User: The target is a bacterial cyclophilin TM1367-like domain-containing protein: MPTTVIIKTGALIIPAELNDSLSAKKLRTLLPLELSMSRWGDEYYGDCGIDVELSQEAREVMEVGELAVWPAGKALCIFFGPTPVSSGIEPRAVSPVNPVGKLTGHYDVMKKLGSSVHVRIEISK

The starting nanobody, numbered sequentially, is: QVQLVESGGGLVQAGGSLRLSCAASGSVSNTLIMGWYRQAPGKQRELVAAIAIDGWTFYADSVKGRFTLSRDNAKNTVYLQMNSLKPEDTAVYYCNVQAQDDYWGQGTQVTVSS

All structures and binding effects here are computed from modelled interfaces, not measured.

Does the first round, A52L with I53E, improve binding?

Reply: No, it is a large predicted regression, with no reliable pose. In the binder's CDR2, A52 rests against target W70 and V94, and I53 against target W70 and A72. Extra bulk and a charge may suit this nonpolar patch poorly. The starting design remains the template.

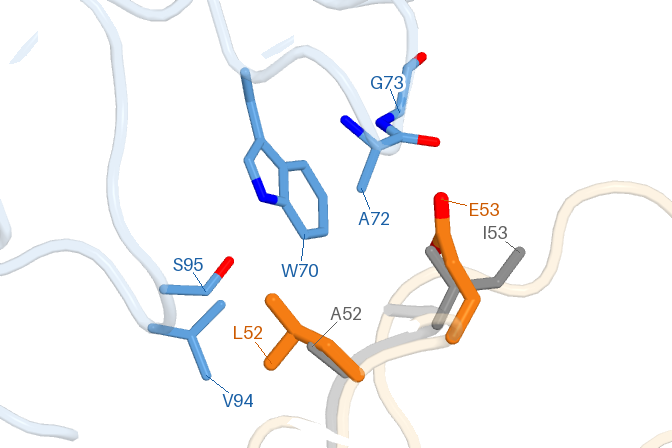
A52L and I53E overlaid on the earlier pose near W70, A72 and V94, with old side chains gray, new ones orange and target residues blue. These views use one predicted model apiece and draw its polar contacts as dashes; the description keeps to bonds found in a majority of the models.

User: Is binding diminished by L32I, I33L, Q98G and D101Y?

Reply: Yes, greatly, by prediction, and the pose becomes uncertain. In the template's CDR1, L32 lies against target Y45 and W70, and I33 against target W40 and V94. In CDR3, Q98 touches target W40 and hydrogen-bonds to Y45, while D101 grazes target S38. Glycine cannot replace that glutamine's side-chain contacts, though no edit is isolated.

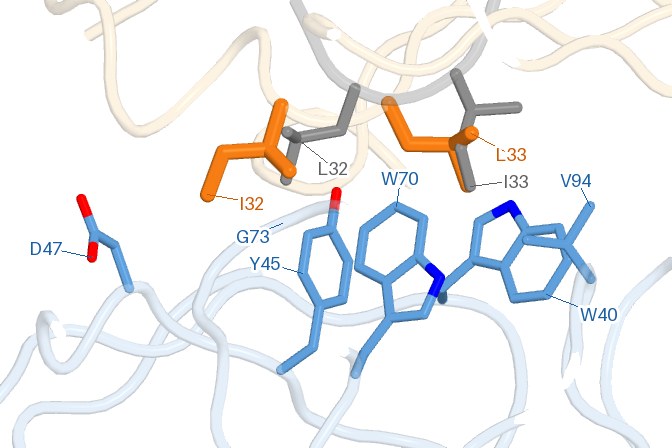
I33L and L32I beside target W40, Y45, W70 and V94.

User: Should Q100R be avoided?

Reply: Not necessarily; it's predicted to be neutral. Glutamine and arginine make the same backbone hydrogen bond to target S38, so the side chain seems to matter little. The template stays.

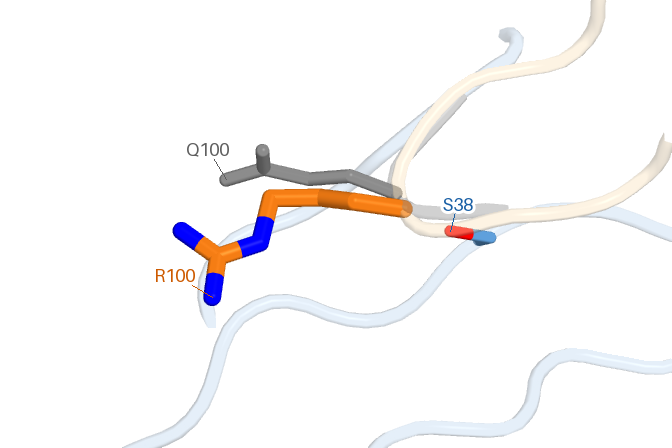
Q100R beside target S38.

User: Do I33L, D54R, F58Y and Q100Y make a better binder?

Reply: No, a far worse one in the model, without a dependable pose. In CDR2, D54 touches target A72 and hydrogen-bonds to S95, while F58 rests on target V85. A long, positive arginine may not fit the aspartate's place, but the other edits could share the blame.

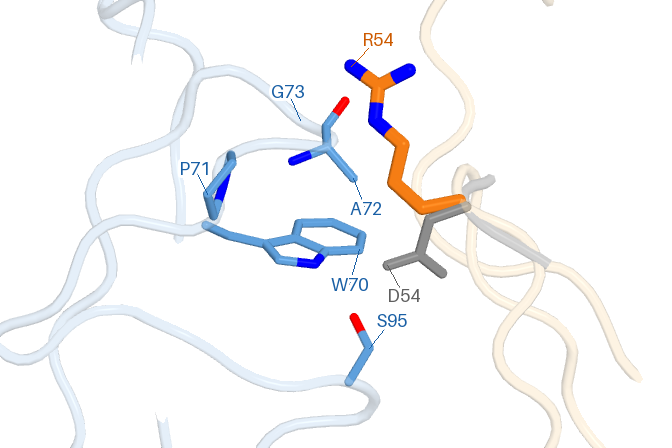
D54R overlaid on the earlier pose near target W70, A72 and S95.

User: Are N30A, L32I, Q98Y and A99I an improvement?

Reply: No, a large predicted regression, and the binder finds no convincing placement. Template N30 has no steady contact, and A99 bonds to target S38 through its backbone. Reshaping L32 and Q98, which both meet target Y45, seems the likelier cause.

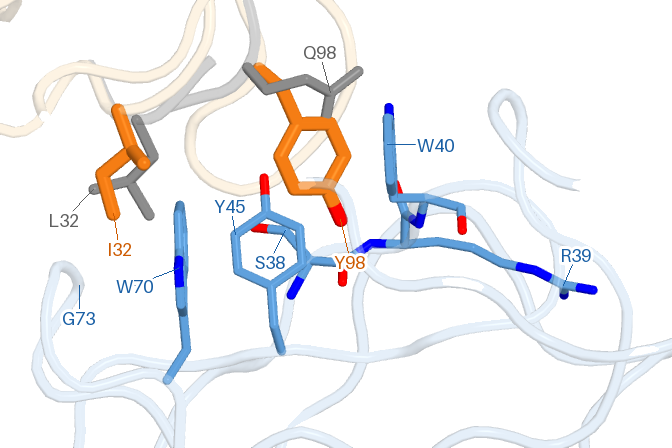
Q98Y and L32I overlaid on the earlier pose near target W40, Y45 and W70.

User: Do I33G, A52Y, A99T and D101E diminish binding?

Reply: Yes, predicted binding falls sharply, and no trustworthy pose emerges. Glycine removes the side chain lying against target W40 and V94, while tyrosine may crowd the alanine's place beside target W70.

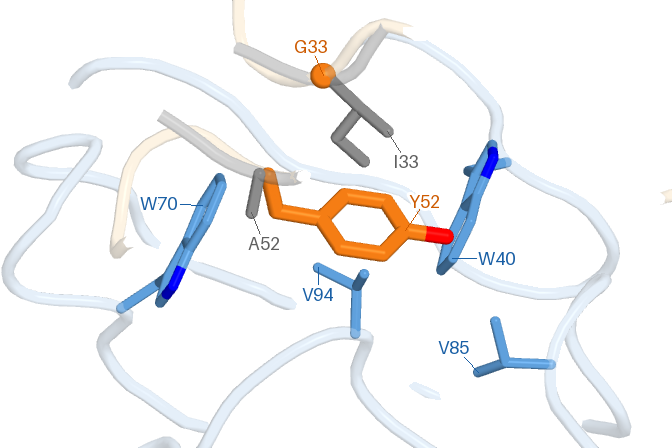
A52Y and I33G overlaid on the earlier pose near target W40, W70 and V94.

User: Should A52L, I53L, D54K and A99S be avoided?

Reply: As a set, yes; modelled binding drops steeply and the pose is unresolved. The CDR2 stretch facing target W70, A72 and S95 changes in bulk, branching and charge at once, and any of these might disturb its fit.

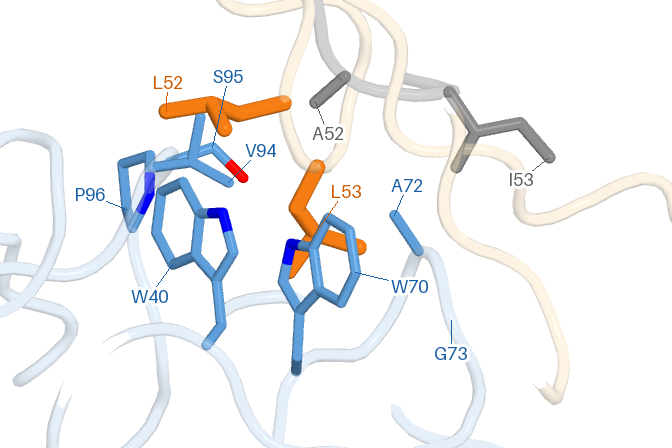
I53L and A52L overlaid on the earlier pose near target W70, A72 and V94.

User: Do I33V and F58W make this a better binder?

Reply: No, a worse one by prediction. The shorter V33 loses target W40 and only brushes W70 and V94, and binder A52 also loses V94. W58 keeps target V85 and adds a hydrogen bond to its backbone, which apparently does not make up for the looser packing.

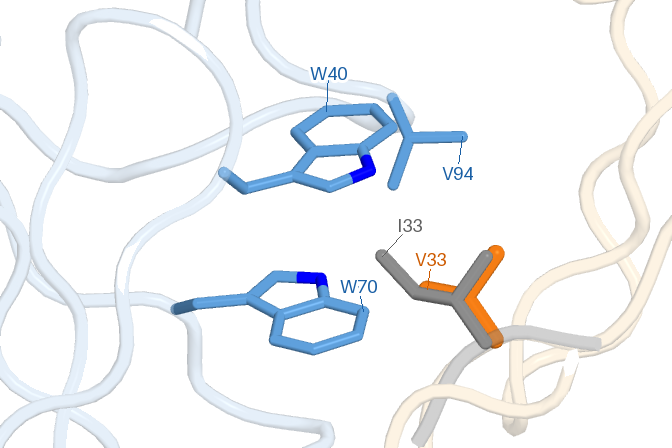
I33V beside target W40, W70 and V94.

User: Do I33P, A52L, D54E and F58Q improve binding?

Reply: No, they are a predicted regression, and the pose shifts. P33 and L52 now meet target W40 and Y45, L52 adds a backbone bond to Y45, Q58 moves to target V94, and binder W56 reaches target W70. However, E54 loses the aspartate's contacts, binder L32 leaves target Y45 and W70, and framework L47 leaves target P84. The new contacts seem a poor trade, so the starting design is still the template.

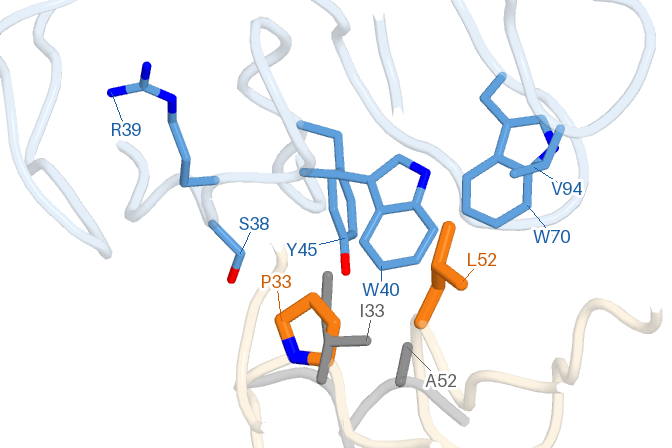
A52L and I33P near target W40, Y45 and V94, with the old binder overlaid on the new pose.

User: Is binding diminished in the W56H variant?

Reply: No; it is predicted to be enhanced. In CDR2, tryptophan lies against target E60, S95 and P96. Histidine keeps S95 and P96, and binder D54 gains a hydrogen bond to target W70. The smaller, more polar ring may let the loop settle better beside this partly polar surface. This becomes the template.

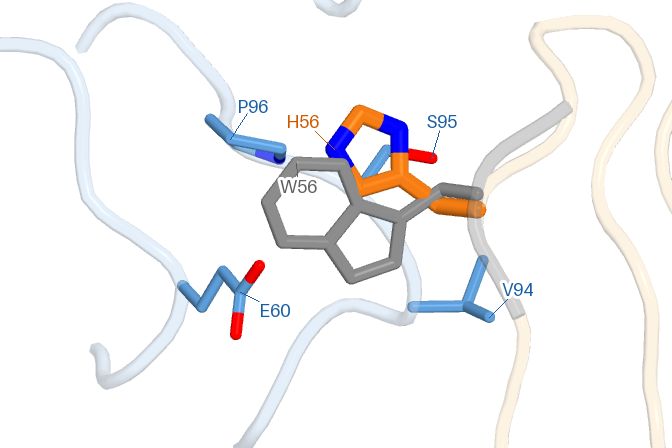
W56H beside target E60, S95 and P96.

User: Should N30Y be avoided?

Reply: Not necessarily; the prediction is neutral. Tyrosine hydrogen-bonds to target D47, where the CDR1 asparagine has no steady contact. A bond at the interface's edge may gain little over bonding to water. The edit is not carried forward.

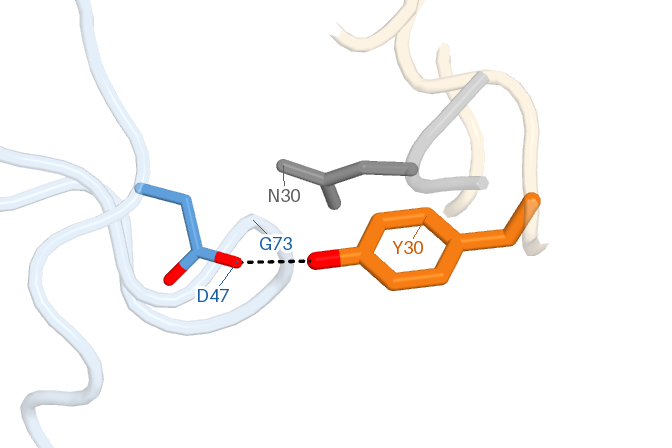
N30Y beside target D47 and G73.

User: Does Q98W make a better binder?

Reply: No, a worse one in the model. Glutamine's contact with target W40 and hydrogen bond to Y45 give way to glancing contacts with S38, R39 and Y45. Binder I33 gains target Y45, but A52 loses target V94. The bulky ring seems unable to occupy the slim amide's place.

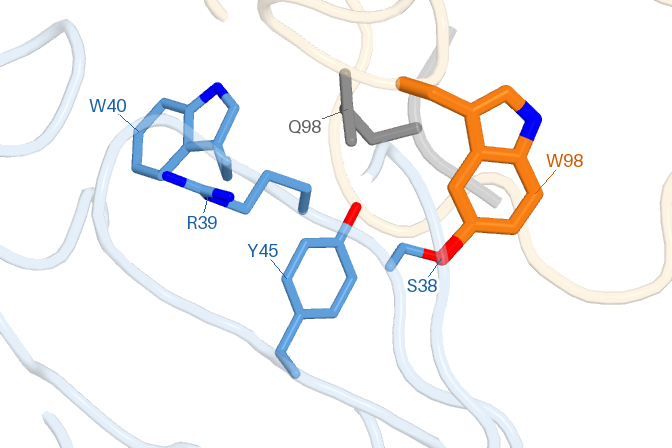
Q98W beside target S38, R39, W40 and Y45.

User: Is Q100R with D101G an improvement?

Reply: Yes, a predicted improvement. The backbone hydrogen bond to target S38 passes from binder position 100 to G101, whereas D101 only grazes target S38 and S116. Binder D54 loses its bond to target W70. Q100R alone is neutral on the earlier template, which suggests that glycine's flexibility helps, though D101G is never tried alone. Both edits join the template.

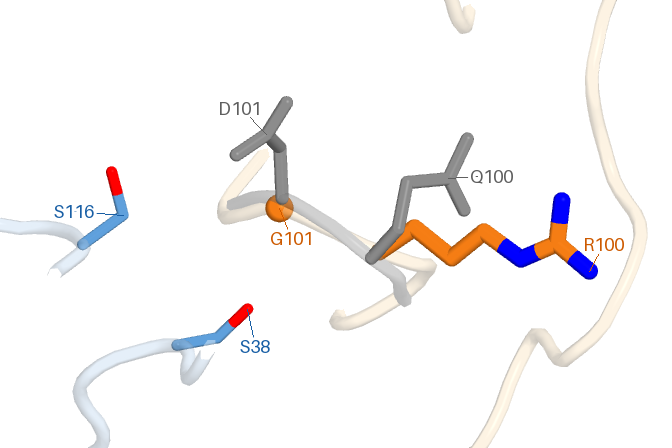
Q100R and D101G beside target S38 and S116.

User: Do I33L and D54T diminish binding?

Reply: Yes, the prediction is weaker. L33 keeps target W40 and V94, but T54 loses the hydrogen bond to target S95 and only skims the surface. Binder A52 also leaves target W70, I53 leaves target A72, and G101 loses its bond to target S38. This hints that aspartate steadies CDR2, although leucine could contribute to the loss.

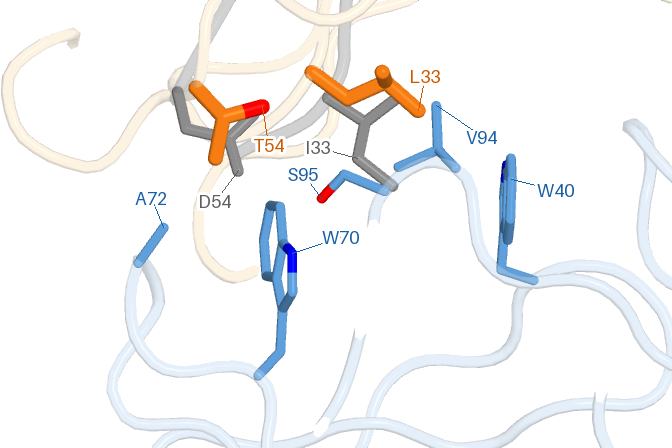
I33L and D54T beside target W40, A72, V94 and S95.

User: Should N30Y with Q98I be avoided?

Reply: Yes, predicted binding drops. In this template N30 already hydrogen-bonds to target D47; Y30 instead touches D47 and bonds to the backbone of D47 and G73. I98 keeps target W40 and Y45 but cannot form glutamine's hydrogen bond, and binder G101 loses its bond to target S38. Since N30Y alone is neutral earlier, Q98I is the likelier cause.

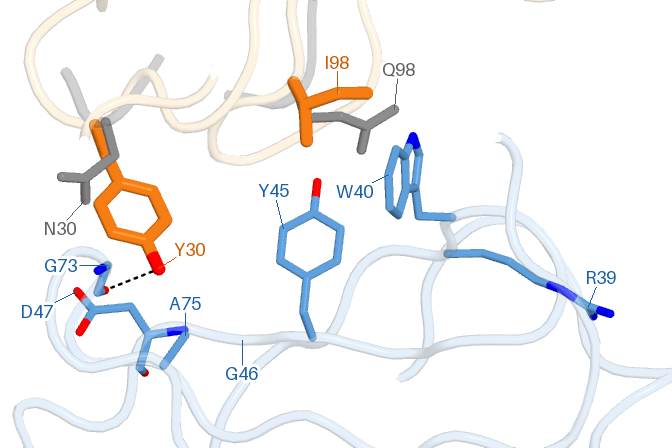
Q98I and N30Y beside target W40, Y45, D47 and G73.

User: Do T31L, F58N, A99S and D102E make a better binder?

Reply: Yes, they are predicted to, and all enter the template. N58 keeps phenylalanine's contact with target V85, and its amide adds a hydrogen bond to the backbone of target V94, though binder A52 loses target W70. Binder positions 31 and 102 have no steady contact before or after, and 99 still just brushes target Y45. F58N is a plausible source of the gain, but it is not isolated.

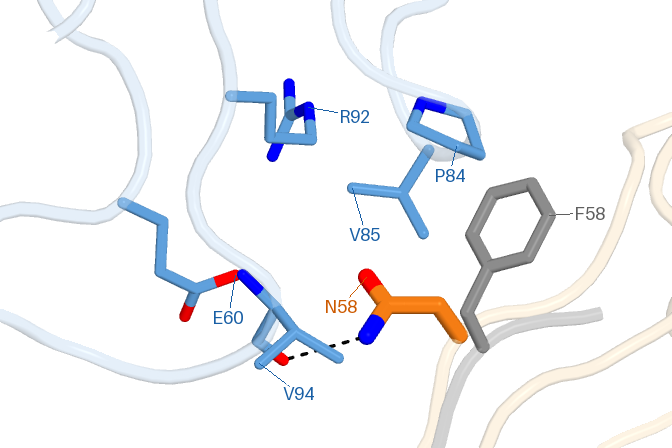
F58N beside target V85 and V94.

User: Which design is best overall, and what does this target want?

Reply: The best carries T31L, W56H, F58N, A99S, Q100R, D101G and D102E, and its predicted binding is far better than the start's, with a confidently modelled interface: QVQLVESGGGLVQAGGSLRLSCAASGSVSNLLIMGWYRQAPGKQRELVAAIAIDGHTNYADSVKGRFTLSRDNAKNTVYLQMNSLKPEDTAVYYCNVQSRGEYWGQGTQVTVSS

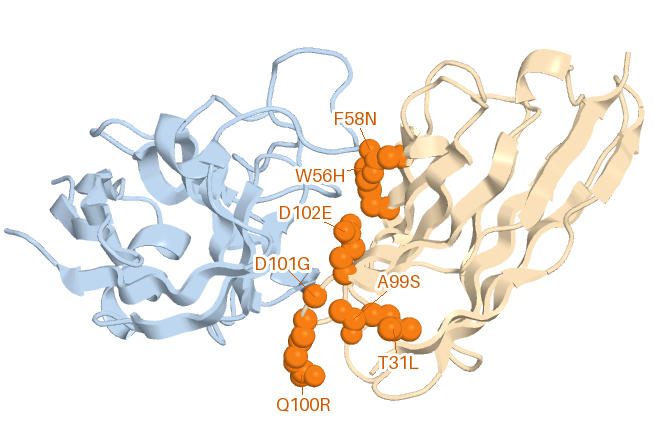
The whole final complex, with the target pale blue, the binder pale orange and side chains that differ from the start as orange spheres.

The predictions favor keeping the binder's nonpolar core: L32 against target Y45 and W70, I33 against target W40 and V94, a small A52 against target V94, I53 against target A72, and framework L47 against target V85.

Around it, they favor modestly sized polar side chains. D54 bonds to target S95, and Q98 lies against target W40 while bonding to Y45. H56 rests on target S95 and P96 and, in the final model, bonds to E60. N58 reaches the backbone of target V94, and G101 offers its own backbone to target S38.

They disfavor tryptophan at binder position 98 and, on evidence from combined edits, shrinking 33, enlarging 52, replacing D54 or removing the amide at 98. Extra hydrogen bonds from tyrosine at 30 bring no predicted gain.